A tyrosine on a helix, lying beside an exposed strand edge, marks this site on a Bet v I/Major latex protein domain-containing protein from Arachis. All structures and binding effects here are computed, not measured.

Target: MAISGKISVEVVIQVPGSKFFQILAKELHNIQNICEGVHGANLHEGDDWHCTDSVKNWTCLVDNKVITCKEKIEAIDEEKKLIQFSIFDGDIGQNYKLFKSNVQVTETNNESASVKWTIEYEKINEDVKTPYGYLELLEKVTIEVGDHLHKA

Starting minibinder: GKNIYHEETYYLSKEFLLWARVKDQVATVEFRERDGDGWVVLRRFIIEMEGMSEGEFDEMKAYLKKVLKPLMEAAAEAIEIYLEEVRALRRS

The binder's fourth strand pairs with the target's Lys6 to Val12, while its first helix meets the target's Tyr132 and Glu136. Each step mutates the template, the best design so far. Mutated residues are the binder's, and the partners they touch are the target's.

Q: What do Ile46 to Glu, Ile47 to Phe and Ser92 to Ala do?

A: On the strand, Ile46 packs against Ser8, and Ile47 against Ile7 and Tyr132; loop residue Ser92 has no steady partner. The calculation favors this variant, which becomes the template. Glu46 keeps the backbone hydrogen bond to Ser8 and adds a salt bridge to Lys116, a plausible source of the gain. Phe47 touches only Tyr132, which the binder's Met60 now also reaches.

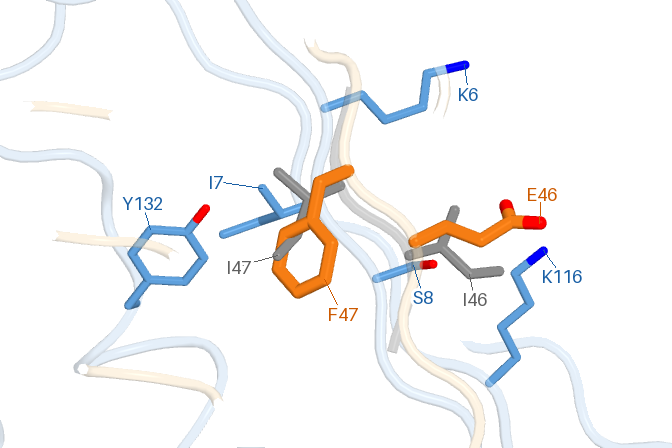
Ile46 to Glu and Ile47 to Phe near Ser8, Lys116 and Tyr132, with old side chains gray, new ones orange and target residues blue. Here and below, any dashes link polar atoms that lie close in one sampled model; some don't hold up in repeat predictions, and the text doesn't count them.

Q: What about Phe45 to Trp, Glu46 to Thr and Phe47 to Ile?

A: These strand residues meet Val9, Lys116 and Tyr132, respectively. The set is disfavored. Trp45 stays on Val9 and Ile47 regains Ile7, but uncharged Thr46 drops the salt bridge, which may be the cost.

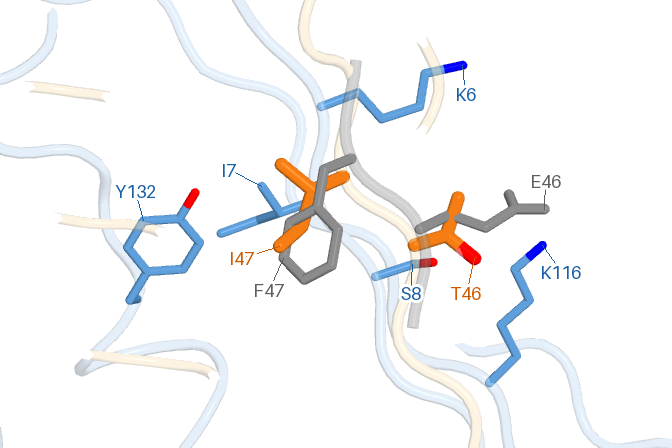
Glu46 to Thr and Phe47 to Ile near Ile7, Lys116 and Tyr132.

Q: How do Arg44 to Ile, Glu56 to Gly and Val67 to Tyr fare?

A: Strand residue Arg44 pairs with Glu10; on the helix, Glu56 pairs with Lys123 and Val67 touches Glu136. The calculation strongly disfavors them. No reliable binding arrangement emerges, so removing charged partners is only a possible explanation.

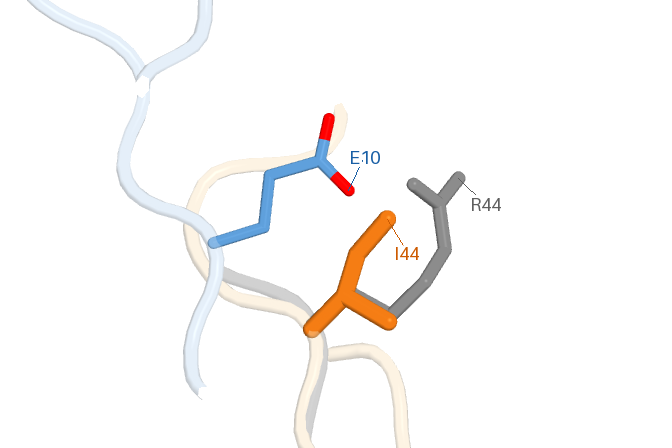
Arg44 to Ile beside Glu10.

Q: And Val41 to Leu, Glu48 to Arg and Val67 to Ile?

A: Strand residues Val41 and Glu48 graze Val12 and rest on Lys6, respectively; Val67 meets Glu136. The result is heavily disfavored, although Leu41 packs on Val12 and Ile67 also reaches Glu139. Arg48 hardly meets Lys6, and the binder's Glu46 loses Lys116, suggesting that positive charge suits this lysine-rich patch poorly.

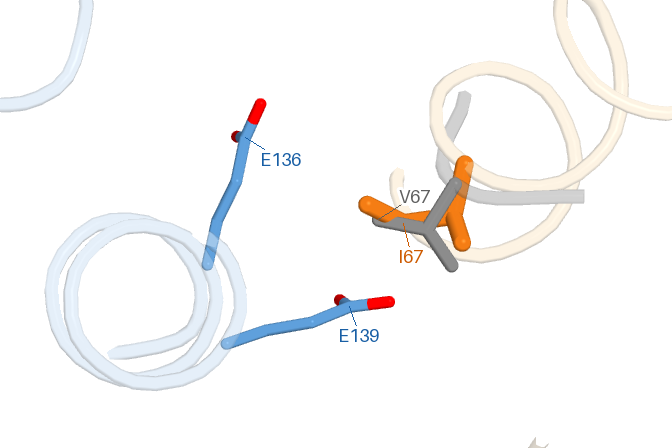
Val67 to Ile beside Glu136 and Glu139.

Q: What follows from Leu42 to Ile, Glu46 to Met and Lys66 to Met?

A: Leu42 bonds to Val12 through the backbone, Glu46 pairs with Lys116, and helix residue Lys66 with Glu136. This step is strongly disfavored. Backbone pairing survives, but neither methionine can form a salt bridge, a likely reason.

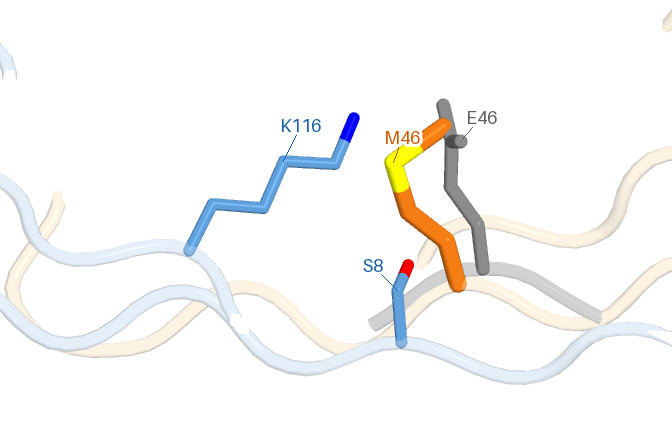
Glu46 to Met near Ser8 and Lys116.

Q: What happens with Arg43 to Lys, Glu46 to Leu and Lys66 to Phe?

A: Strand residue Arg43 lies on Val11 and pairs with Glu139; the others bridge to Lys116 and Glu136. The calculation disfavors this by a wide margin. Lys43 keeps Glu139 but leaves Val11, the other bridges vanish, and helix packing thins. Any of these losses could contribute.

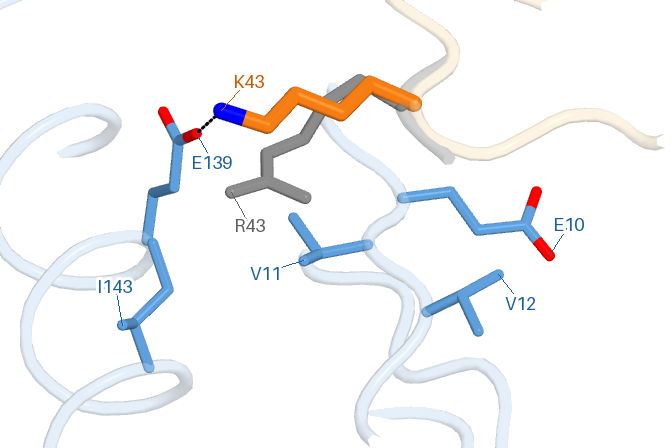
Arg43 to Lys near Val11, Glu139 and Ile143.

Q: Where do Phe45 to Tyr, Glu46 to Thr and Glu56 to Gln lead?

A: The old residues meet Val9, Lys116 and Lys123, respectively. The combination is strongly disfavored. Tyr45 gains a hydrogen bond to Glu139, and Gln56 one to Ala2's backbone. Thr46, however, loses Lys116 and only brushes Ser8, hinting at loosened strand pairing.

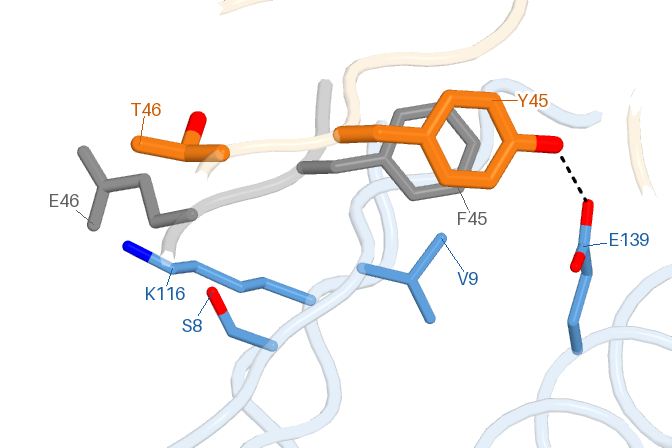
Phe45 to Tyr and Glu46 to Thr near Ser8, Val9, Lys116 and Glu139.

Q: What of Leu42 to Phe, Met60 to Glu and Lys66 to Gln?

A: Leu42 bonds to Val12, helix residue Met60 rests on Tyr132, and Lys66 pairs with Glu136. The calculation heavily disfavors the variant and finds no dependable placement. Putting charge against the tyrosine ring while removing a salt bridge may be responsible.

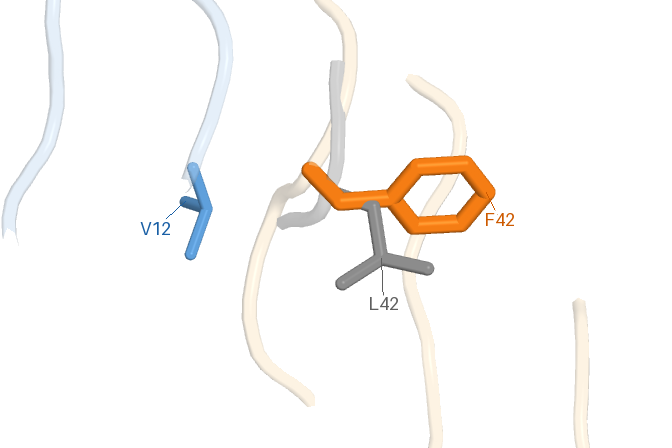
Leu42 to Phe near Val12, with the variant laid onto the template's pose.

Q: How about Arg44 to Ser, Glu46 to Lys and Met60 to Leu?

A: Their existing partners are Glu10, Lys116 and Tyr132, respectively. This set is sharply disfavored. Leu60 preserves the packing, but Ser44 loses its salt bridge and Lys46 brings positive charge close to Lys116, probably turning attraction into repulsion.

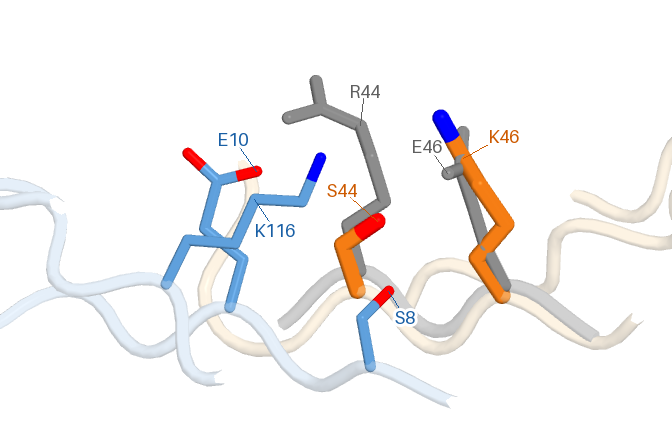
Glu46 to Lys and Arg44 to Ser near Ser8, Glu10 and Lys116.

Q: What comes of Phe45 to Trp, Glu56 to Gln and Arg87 to Asn?

A: Phe45 covers Val9 and Glu56 pairs with Lys123; Arg87, on the second helix, has no lasting partner. The calculation strongly disfavors them. Trp45 keeps Val9, Gln56 switches to Ala2, and the binder's Glu59 loses its bond to Thr130's backbone. These modest shifts do not explain so large a drop.

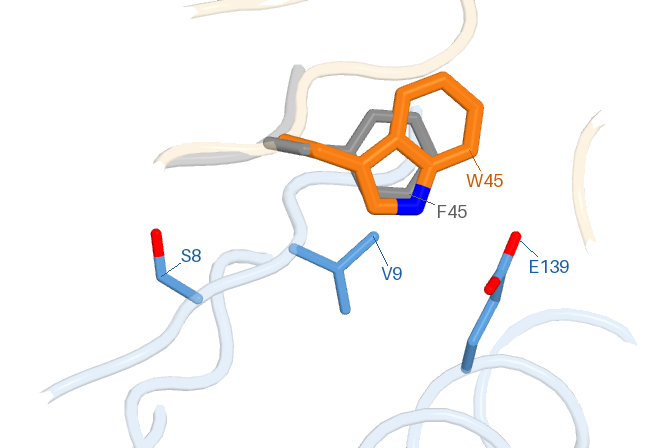
Phe45 to Trp near Ser8, Val9 and Glu139.

Q: And Phe47 to Trp, Glu59 to Ala and Tyr63 to Arg?

A: All three pack on Tyr132. On the helix, Glu59 also hydrogen-bonds to Thr130, and Tyr63 touches Leu135 and Glu136. The step is heavily disfavored. The binder shifts and none of the replacements holds a steady contact, suggesting that this cluster anchors it.

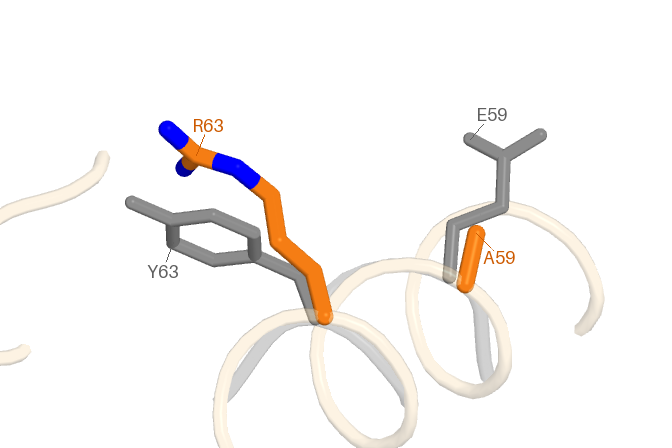
Tyr63 to Arg and Glu59 to Ala, with the old binder laid onto the new pose and no target residue near enough to draw.

Q: What do Arg44 to Gly, Glu48 to Asn and Glu56 to Asp bring?

A: These acidic and basic residues meet Glu10, Lys6 and Lys123, respectively. The calculation disfavors the change markedly. Asn48 bonds to Lys6 through the backbone, but Asp56 only skims Lys123. Gly44 loses the salt bridge, and the binder's Glu30 now sits near Glu10, so repulsion may contribute.

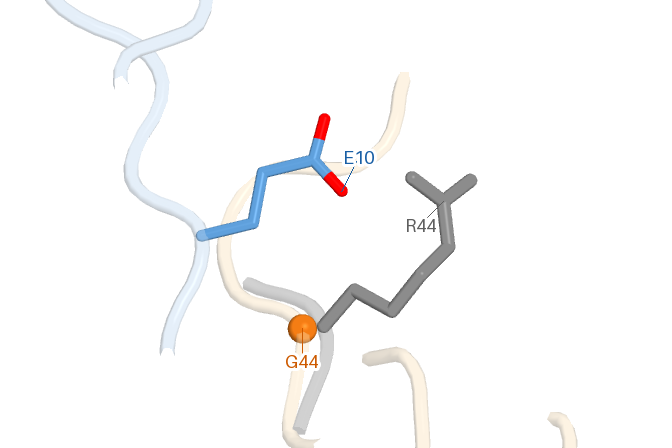
Arg44 to Gly beside Glu10.

Q: How do Phe47 to Ile, Glu56 to Gln and Met72 to Asn compare?

A: Phe47 touches Tyr132 and Glu56 pairs with Lys123; loop residue Met72 has no steady partner. This variant is favored and becomes the template. Ile47 spans Ile7 and Tyr132, while Gln56 hydrogen-bonds to Ala2's backbone, though the binder's Tyr63 loses Leu135 and Glu136. Both Ile47 and Gln56 also appear in disfavored variants, so their benefit may depend on their company.

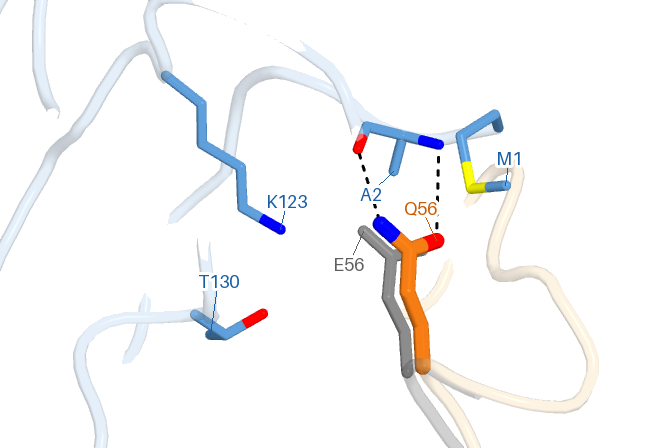
Glu56 to Gln near Met1, Ala2 and Lys123.

Q: What about Glu50 to Gln, Gln56 to Asp and Glu59 to Asp?

A: Loop residue Glu50 grazes Ala2, Gln56 bonds to it, and Glu59 meets Thr130 and Tyr132. The calculation is indifferent, so the template stays. Gln50 still grazes Ala2. A new Asp59 salt bridge to Lys129 perhaps offsets the lost hydrogen bonds and the loss of the binder's Arg44 bridge to Glu10.

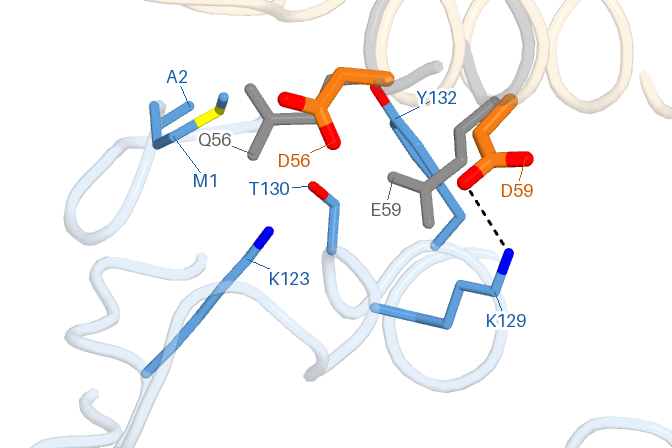
Glu59 to Asp and Gln56 to Asp near Ala2, Lys129, Thr130 and Tyr132.

Q: What happens with Arg44 to His, Phe45 to Met and Tyr63 to Pro?

A: The originals meet Glu10, Val9 and Tyr132, respectively. This step is strongly disfavored. Met45 and Pro63 keep their partners, but His44 forms no salt bridge. Proline may also distort the helix, whose Glu59 loses its bond to Thr130.

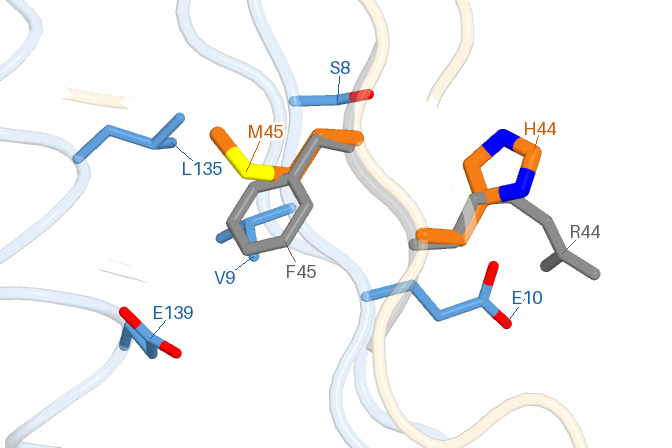
Arg44 to His and Phe45 to Met near Val9, Glu10 and Glu139.

Q: How do Phe45 to Tyr, Glu54 to Asp and Pro70 to Glu fare?

A: Phe45 covers Val9; helix residues Glu54 and Pro70 lack steady partners. The variant is neither favored nor disfavored, and the template stays. Tyr45 adds a hydrogen bond to Glu139, possibly cancelled by Glu70 approaching the like-charged Glu136.

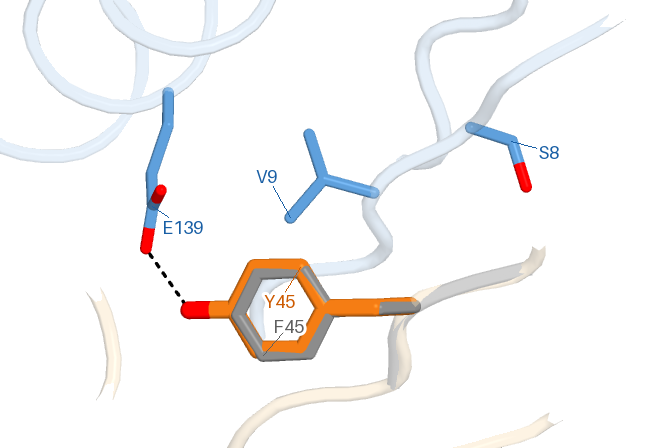
Phe45 to Tyr near Val9 and Glu139.

The best design comes from step 13. It differs from the start by Ile46 to Glu, Glu56 to Gln, Met72 to Asn and Ser92 to Ala, and is strongly favored over it, with a confidently predicted interface.

Best design: GKNIYHEETYYLSKEFLLWARVKDQVATVEFRERDGDGWVVLRRFEIEMEGMSEGQFDEMKAYLKKVLKPLNEAAAEAIEIYLEEVRALRRA

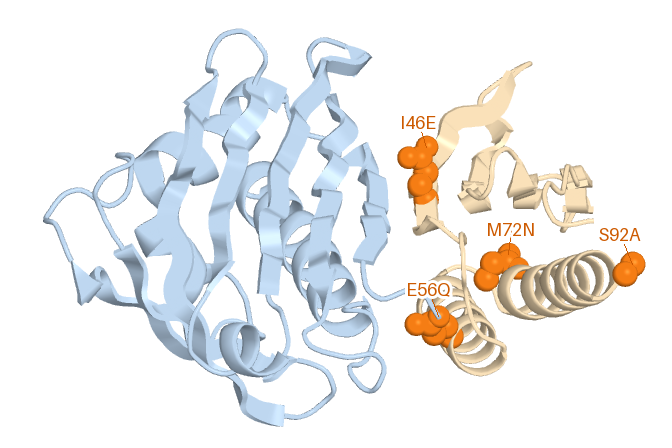
The final complex, with the target pale blue, the binder pale orange and changed side chains as orange spheres.

Although no mutation is tested alone, the predictions favor a binder strand paired along the target's edge, with complementary charges: Arg43 toward Glu139, Arg44 toward Glu10, Glu46 toward Lys116 and Glu48 beside Lys6. Every variant replacing Glu46 is disfavored. They also favor Phe or Tyr at binder position 45 over Val9, Ile47 and Tyr63 against Tyr132, and helix residue Lys66 opposite Glu136. Binder positions 56 and 59 appear to accept more than one polar solution. The calculations argue against positive charge facing the target's lysines, proline at binder position 63, and stripping away the packing around the target's Tyr132.